Side-chain replacements in a minibinder for a plasmid stabilization protein

The target was a plasmid stabilization protein from Xanthomonadaceae, or possibly one domain of it. Its site combined a largely nonpolar helical surface with neighboring strands and loops bearing aromatic and charged side chains.

Target sequence: MRVYWPPSAHAKPLEIQAYLKEHVPAMAKAVTVALARRALELGHSPAMGRALPRYAPAEVRELLERPYRLIYRVTPTQVDILTVLHYRQLMPSDLTDLQTLSAFGLV

Starting minibinder, 71 residues: NKRERIEFIIDAAELAMRQAVETGDVENLEQLIKFLERLAKENPEFSPILRRLIRYFRRKLEELKKAQESQ

In silico complex, binder last:
């Protein structure tokens, strides 16, 4: 199944990378690659993440790559990456708010 | 708070080190280990968990170096 990164979600890995390069540069490349590879696994196993039924009727799931969470939607034809959050970020009540939420709420 | 920030950094570093091992990136893994050593020195309350991680990934680093030398 195809994994699609909408334009709004493309910014999340770049924001993560920019922050890490500035503050913890040794991590930046490896974290970015790990997130991209984790997302590609969804193409083979779209149901591997935990379902988030609060967003029904949309099939929204979360896939852990600690300390990050990949939030994605499964459709009949593809997987859409909605955002990347870190594990302590609160989940908004509206699906559209997921797509505008910053992935870099630092602890 | 500082404790939560350090815990996040440790978790992100472990992710980065696992990725470096998987891709065979010896240089990056060395840099990450050095970063954790500094973190442990600067944050003694985290030293037990940090030294456990450092020991584990030093072993992985040596395994990678040996595998690449055999090629």
């Amino acid at each position: 199944m195809r994994v699609y990164w909408p334009p709004s979600a493309h910014a999340k890995p770049l924001e993560i990378q920019a922050y890490l390069k500035e503050h913890v540069p040794a991590m930046a490349k490896a974290v970015t690659v790990a997130l991209a590879r984790r997302a590609l696994e969804l193409g083979h196993s779209p149901a591997m993440g935990r379902a988030l039924p609060r967003y029904a009727p949309a099939e929204v799931r979360e896939l852990l790559e600690r300390p990050y969470r990949l939030i994605y939607r499964v459709t009949p034809t593809q997987v859409d990456i909605l955002t990347v959050l870190h594990y302590r970020q609160l989940m908004p009540s509206d699906l559209t708010d997921l797509q505008t939420l910053s992935a870099f709420g630092l602890v | 708070n500082k404790r939560e920030r350090i815990e996040f950094i440790i978790d992100a570093a472990e992710l980065a080190m696992r990725q470096a091992v998987e891709t065979g990136d010896v240089e990056n893994l060395e840099q990450l280990i050095k970063f954790l050593e500094r973190l442990a020195k600067e944050n003694p309350e985290f030293s037990p968990i940090l030294r456990r991680l450092i020991r584990y990934f030093r072993r992985k680093l040596e395994e990678l170096k040996k595998a690449q030398e055999s090629q």

All structures and binding outcomes described here were predicted by computer, not measured.

In the starting design, the binder's first helix laid Phe8 against target Pro67, Tyr68 and His86, and Leu15 against target Ala34, Glu65 and Tyr68. Its second helix brought Leu32 and Phe35 onto target Met27. Each variant was made from, and compared with, the best design so far, called the baseline. Replacements always refer to the binder.

1. With p.Asn28Ala, predicted affinity rose sharply. In the binder's second helix, Asn28 had formed a hydrogen bond to the backbone of target Ala26, whereas alanine only grazed that residue. Elsewhere, binder Ile9 gained contact with target Ile16. The smaller side chain may have let the helices settle more favorably, outweighing the lost bond. This variant became the baseline.

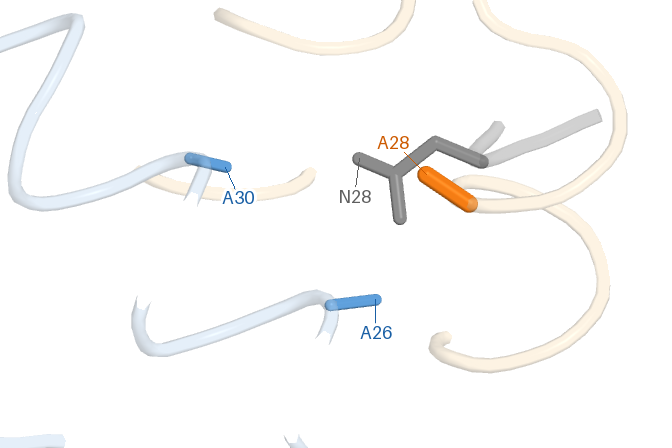
The p.Asn28Ala replacement beside target Ala26 and Ala30, with the old side chain gray, the new one orange and target residues blue. Only one of the repeated predictions is pictured each time, with dashes for its possible hydrogen bonds; the discussion ignores those that don't recur across predictions.

2. The combination p.Glu4Trp + p.Glu14Gln + p.Ala20Leu improved predicted binding. All three positions lay in the binder's first helix. Trp4 gave up a salt bridge to target Arg88 but lay against target Ile16, His86 and Arg88. Gln14 lost a salt bridge to target Arg66, which binder Asp11 now touched, and Leu20 reached target Ala30 where alanine had made no stable contact. Added nonpolar contact may have helped, although this variant could not apportion the credit. All three replacements were carried forward.

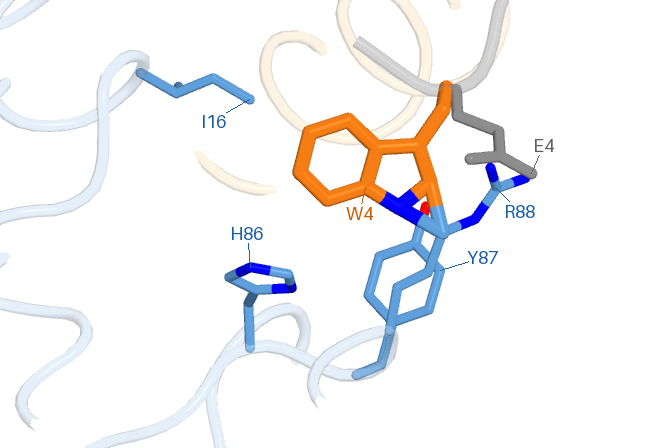
The p.Glu4Trp replacement with target Ile16, His86, Tyr87 and Arg88.

3. The replacement p.Arg38Ser was predicted to be tolerated, with little effect. From the binder's second helix, arginine had donated a hydrogen bond to the backbone of target His23, while the shorter serine found no lasting partner. That bond apparently contributed little, perhaps because holding a flexible arginine still has its own cost. The baseline kept Arg38.

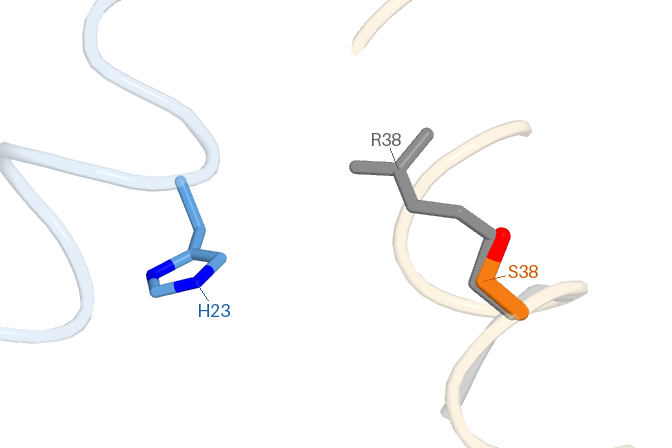
The p.Arg38Ser replacement near target His23.

4. For p.Asn1Trp + p.Ala16Val + p.Phe35Leu, predicted binding was greatly reduced. At the binder's previously unengaged N terminus, Trp1 met target Ile16 and Tyr19, and in the first helix Val16 added target Ala30 and Val31 to its Met27 contact. In the second helix, Leu35 gained target His23 but lost the phenylalanine's contacts with target Leu20 and Met27. Binder Trp4, Ala13 and Gln19 also lost contacts. Crowding by valine or removal of the aromatic ring could have shifted the binder, but the effects were not separable. The baseline stood.

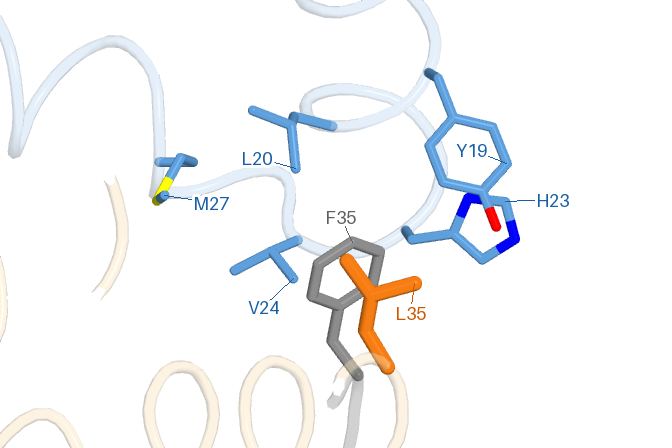
The p.Phe35Leu replacement among target Tyr19, Leu20, His23, Val24 and Met27.

5. After p.Leu15Tyr, predicted affinity fell. The tyrosine, in the first helix, retained leucine's contacts with target Ala34, Glu65 and Tyr68, added target Val31, Leu35 and Pro67, and hydrogen-bonded to Glu65. However, binder Trp4 parted from target His86 and Arg88, and binder Arg5 from target Ile16. The larger ring may have displaced the helix, a cost that new hydrogen bonds from binder Asp11 and Arg18 did not appear to repay. Leu15 was retained.

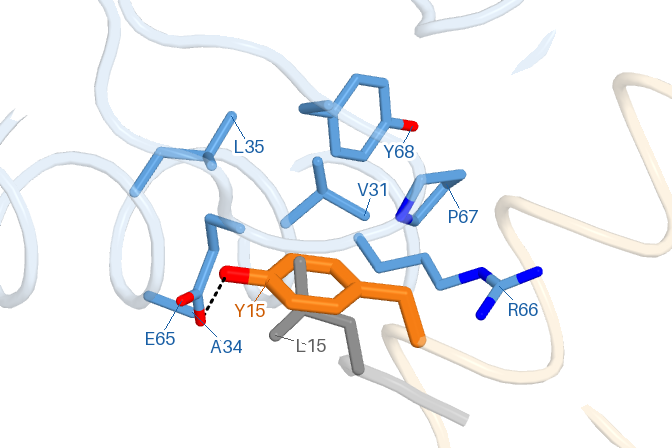
The p.Leu15Tyr replacement with target Val31, Ala34, Leu35, Glu65, Pro67 and Tyr68.

6. The variant p.Asn1Asp + p.Leu15Asn + p.Ala28Trp was predicted to be severely damaging and was discarded. It could not be placed reliably on the target, so its contacts were unknown. Polar asparagine plausibly suited the patch at target Ala34 and Tyr68 less well than leucine, and tryptophan introduced bulk beside target Ala26, where a small residue had been favored. Binder Asn1 had no stable contact to lose.

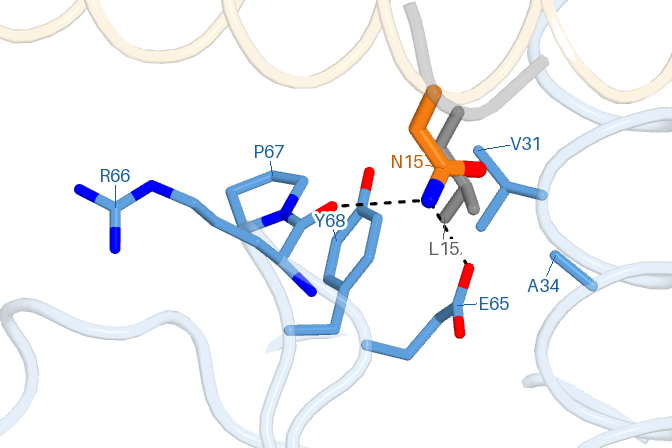
The p.Leu15Asn replacement with target Val31, Ala34, Glu65 and Tyr68.

7. With p.Ile9Thr + p.Ala12Thr + p.Leu15Phe, predicted affinity fell steeply. Along the binder's first helix, Thr9 only brushed target Ile16, against which isoleucine had rested. Thr12 exchanged contact with target Pro67 for target Met27 and a hydrogen bond to target Tyr68, while Phe15 spread onto target Val31 and Pro67. Binder Phe8 lost target Pro67, and binder Asp11 lost its salt bridge to target Arg66. Together, the replacements seemed to loosen the fit against this target loop, and none was kept.

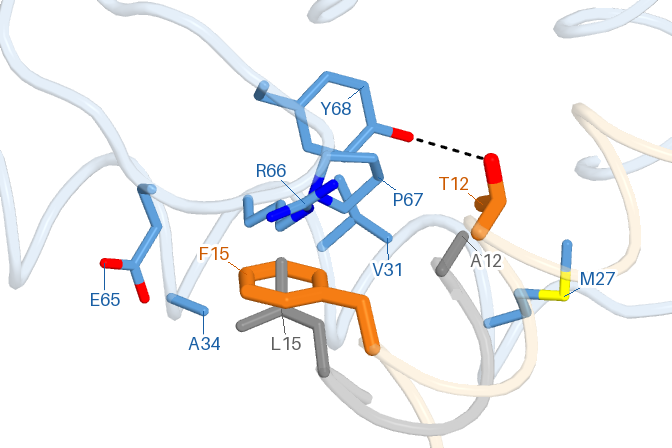
The p.Leu15Phe and p.Ala12Thr replacements with target Met27, Val31, Ala34 and Glu65 through Tyr68.

8. The reversion p.Trp4Glu left predicted binding essentially unchanged. Near the start of the first helix, glutamate restored the salt bridge to target Arg88 in place of the indole's contacts with target Ile16, His86 and Arg88. Charge pairing and ring packing appeared interchangeable here, suggesting that the gain in variant 2 owed more to binder Gln14, Leu20 or both. Trp4 stayed in the baseline.

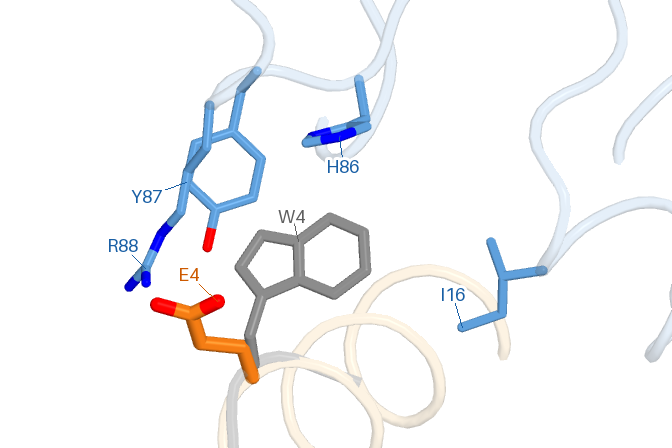
The p.Trp4Glu replacement with target Ile16, His86, Tyr87 and Arg88.

9. The replacement p.Gln31Glu was predicted to be neutral. Both side chains rested against target Ala26 from the second helix, and glutamate added a hydrogen bond to its backbone. The cost of stripping water from a charged group may have offset that bond. The baseline was not altered.

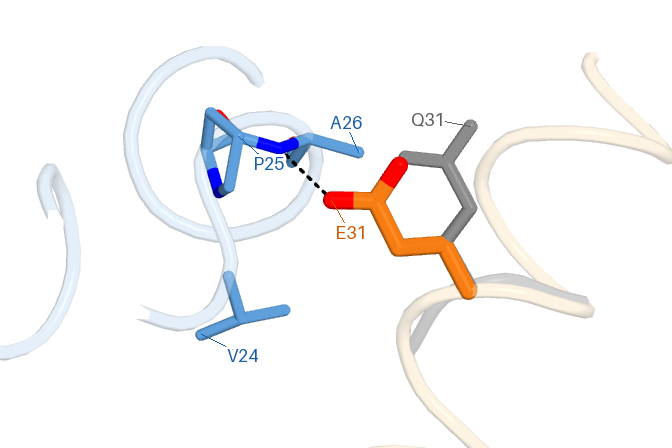
The p.Gln31Glu replacement beside target Val24, Pro25 and Ala26.

10. For p.Arg5Met + p.Phe8Leu + p.Leu32Gln, predicted binding was much reduced. No trustworthy bound arrangement emerged. In the baseline, binder Arg5 had paired with target Glu15, Phe8 had nestled among target Ile16, Pro67, Tyr68 and His86, and Leu32 had covered target Met27. Removing a charge and a ring from the first helix while making the second more polar may have weakened several supports at once. The variant was set aside.

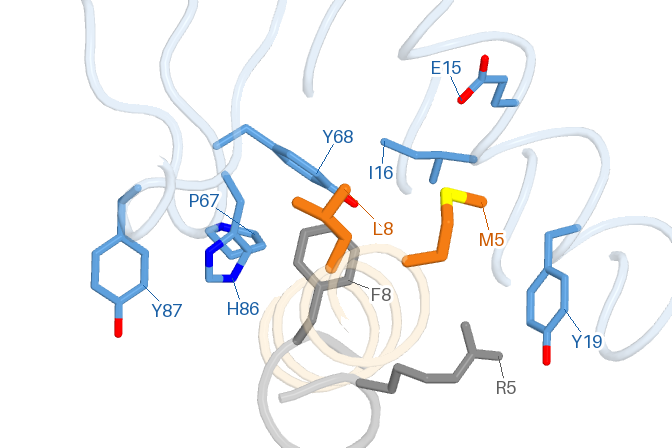
The p.Phe8Leu and p.Arg5Met replacements with target Glu15, Ile16, Pro67, Tyr68 and His86.

11. After p.Trp4Leu, predicted affinity held about level. Leucine made only glancing contact with target Arg88 and relinquished target Ile16 and His86, while binder Gln19 gained a hydrogen bond to target Arg37. As with glutamate, the large ring at position 4 appeared dispensable. The baseline remained the same.

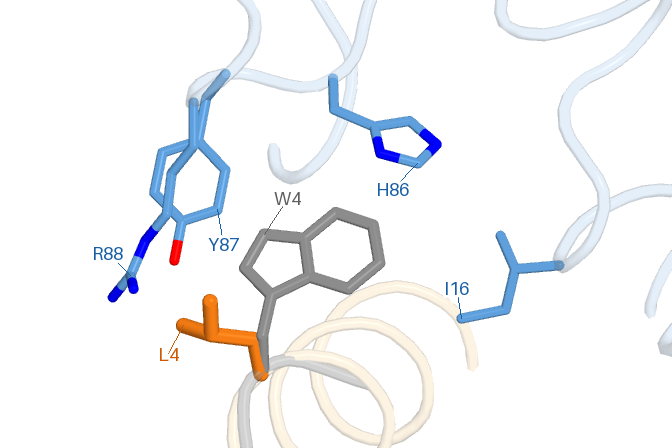
The p.Trp4Leu replacement with target Ile16, His86, Tyr87 and Arg88.

12. The variant p.Glu22Trp showed no appreciable change in predicted binding. Toward the end of the first helix, a salt bridge to target Arg37 gave way to an indole lying against the same arginine, and binder Gln19 again hydrogen-bonded to it. Arginine can partner both carboxylates and aromatic rings, which may explain the even trade. Glu22 was kept.

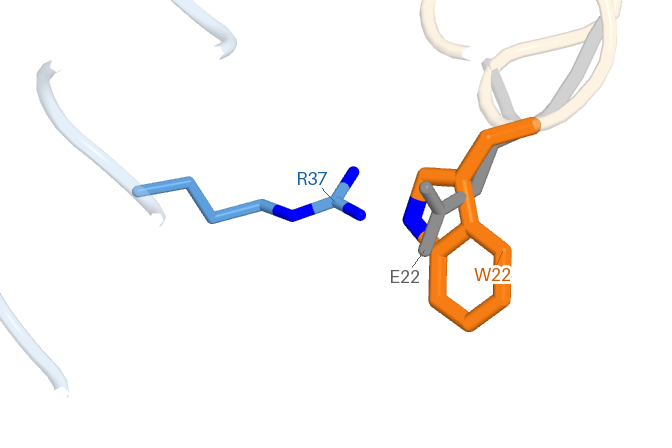
The p.Glu22Trp replacement beside target Arg37.

13. On its own, p.Phe8Leu was predicted to be tolerated, without benefit. Leucine preserved the first helix's contacts with target Ile16, Pro67 and His86 and exchanged target Tyr68 for Tyr87. An aliphatic side chain thus seemed sufficient, so the loss in variant 10 probably arose from its other replacements or from the combination. The baseline retained Phe8.

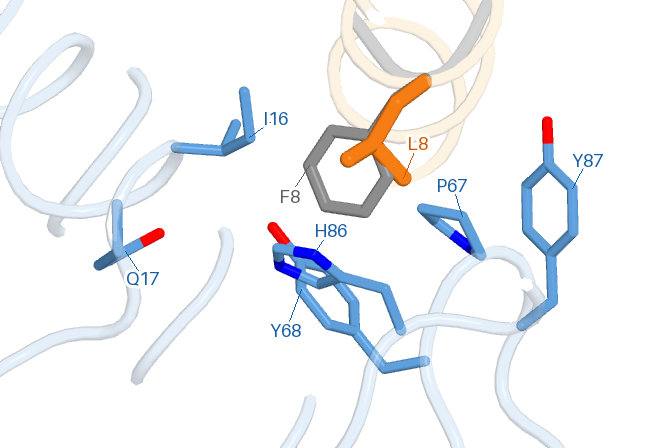
The p.Phe8Leu replacement among target Ile16, Pro67, Tyr68, His86 and Tyr87.

14. With p.Arg5Ala + p.Ala13Leu + p.Ala28Trp, predicted affinity dropped far below the baseline. The binder's placement was too uncertain to assign contacts. Alanine could not reproduce the salt bridge from binder Arg5 to target Glu15, and the other replacements enlarged small residues facing target Met27 and Ala26. Lost charge pairing and crowding were both plausible causes, but neither was isolated. Nothing was carried forward.

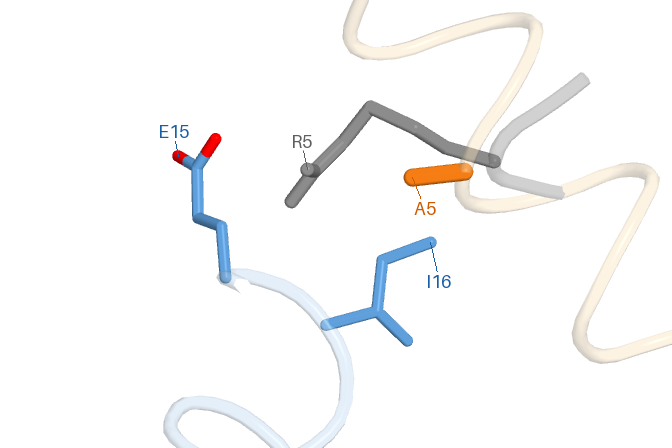
The p.Arg5Ala replacement near target Glu15 and Ile16, with the variant overlaid on the earlier design's pose.

15. The combination p.Trp4Tyr + p.Leu15His + p.Leu20Tyr was predicted to be highly damaging and was not adopted. It yielded no dependable model of the complex. Because position 4 had accepted dissimilar residues, suspicion fell on the other first-helix changes. Histidine put a polar ring where leucine had met target Ala34 and Tyr68, and tyrosine may have been too large opposite target Ala30.

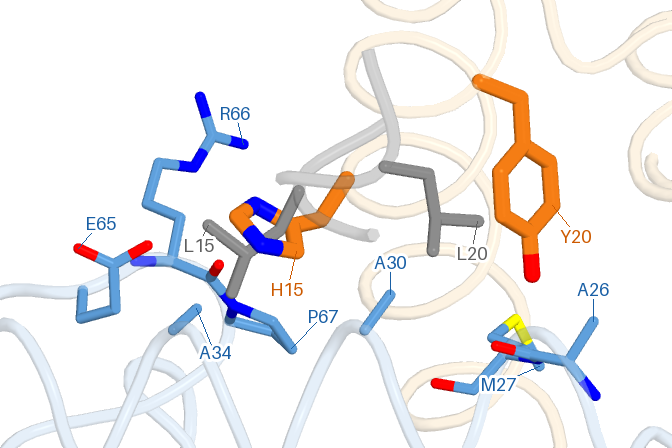
The p.Leu15His and p.Leu20Tyr replacements with target Ala26, Met27, Ala30, Ala34 and Glu65 through Pro67.

16. For p.Trp4Glu + p.Leu15Ile + p.Gln19Glu, predicted binding was reduced. Salt bridges formed along the first helix, from binder Glu4, Arg18 and Glu19 to target Arg88, Glu65 and Arg37, respectively. Binder Ile15, meanwhile, traded target Ala34 for Val31. Since Glu4 alone had been neutral, likelier causes were isoleucine's different branching or the new charge against target Ala30, Val33 and Ala34. The baseline was retained.

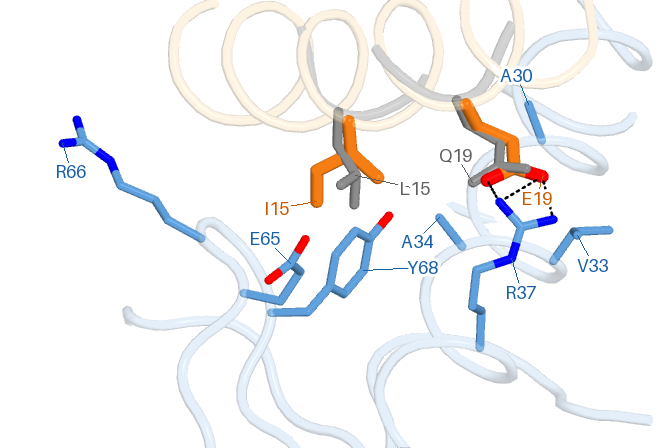
The p.Leu15Ile and p.Gln19Glu replacements with target Ala30, Val33, Ala34, Arg37, Glu65 and Tyr68.

17. The replacement p.Phe35Ile greatly lowered predicted affinity. From the second helix, phenylalanine had spanned target Tyr19, Leu20, Val24 and Met27, whereas isoleucine reached only Val24. New contacts from binder Phe8, Leu15 and Gln19 did not compensate. This patch appeared to need the reach and flat face of a ring, consistent with the contacts lost by leucine in variant 4. Phe35 stayed.

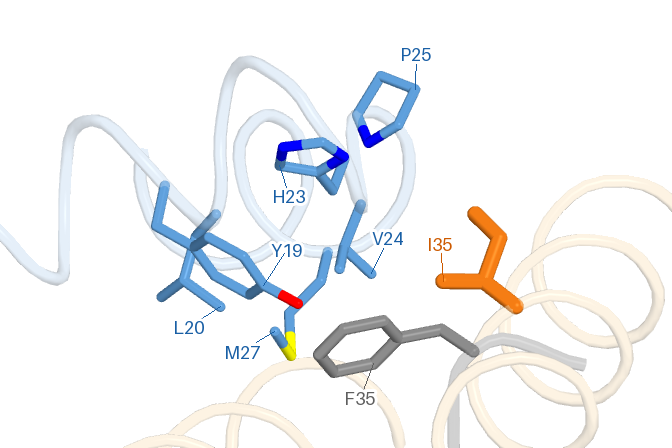
The p.Phe35Ile replacement among target Tyr19, Leu20, His23, Val24 and Met27.

18. With p.Glu7Phe, predicted binding was about the same. The first-helix glutamate's salt bridge to target Arg88 disappeared, and phenylalanine merely skimmed target Tyr87. That ion pair probably added little, as is common where water competes for charges. The replacement was not carried forward.

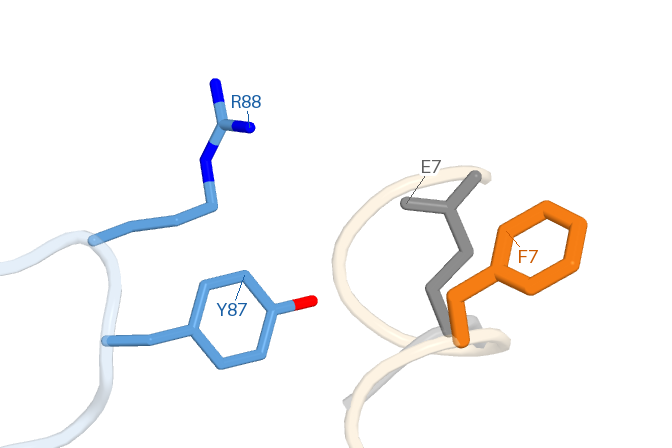
The p.Glu7Phe replacement beside target Tyr87 and Arg88.

The best design overall was variant 2, which differed from the start by p.Glu4Trp + p.Glu14Gln + p.Ala20Leu + p.Asn28Ala and had greatly improved predicted binding.

Final sequence: NKRWRIEFIIDAAQLAMRQLVETGDVEALEQLIKFLERLAKENPEFSPILRRLIRYFRRKLEELKKAQESQ

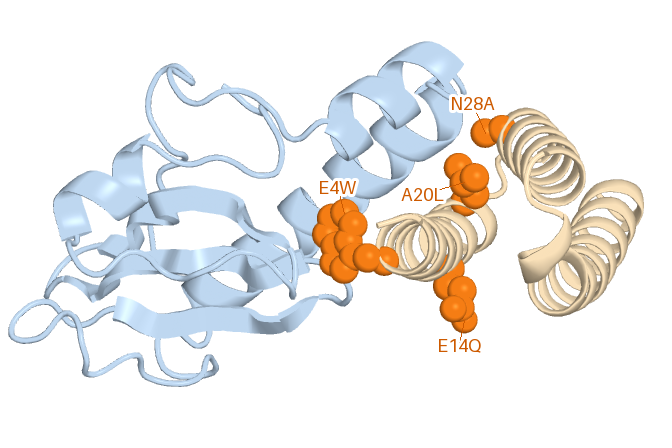
The whole final complex, with the target pale blue, the binder pale orange and side chains that differ from the start as orange spheres.

For this target, the predictions favored closely fitted nonpolar side chains on both binding helices. The clearest preferences were for phenylalanine at binder position 35, across target Tyr19, Leu20, Val24 and Met27, and a small alanine at position 28, beside target Ala26. Leucine was preferred at position 15, facing target Ala34, Glu65 and Tyr68, although only tyrosine was tried there alone. Position 8 accepted either phenylalanine or leucine. Support for binder Gln14 and Leu20, and for preserving Arg5, Ile9, Leu32 and the alanines at 12, 13 and 16, came only from combined replacements.

Binder positions 4, 7, 22, 31 and 38 tolerated the changes tried, and extra hydrogen bonds or salt bridges were no assurance of higher predicted affinity. The predictions argued against removing the ring at position 35 or enlarging Leu15 and, more tentatively, against adding bulk or polarity where the binder lay close to target Ala26, Met27 and Ala30.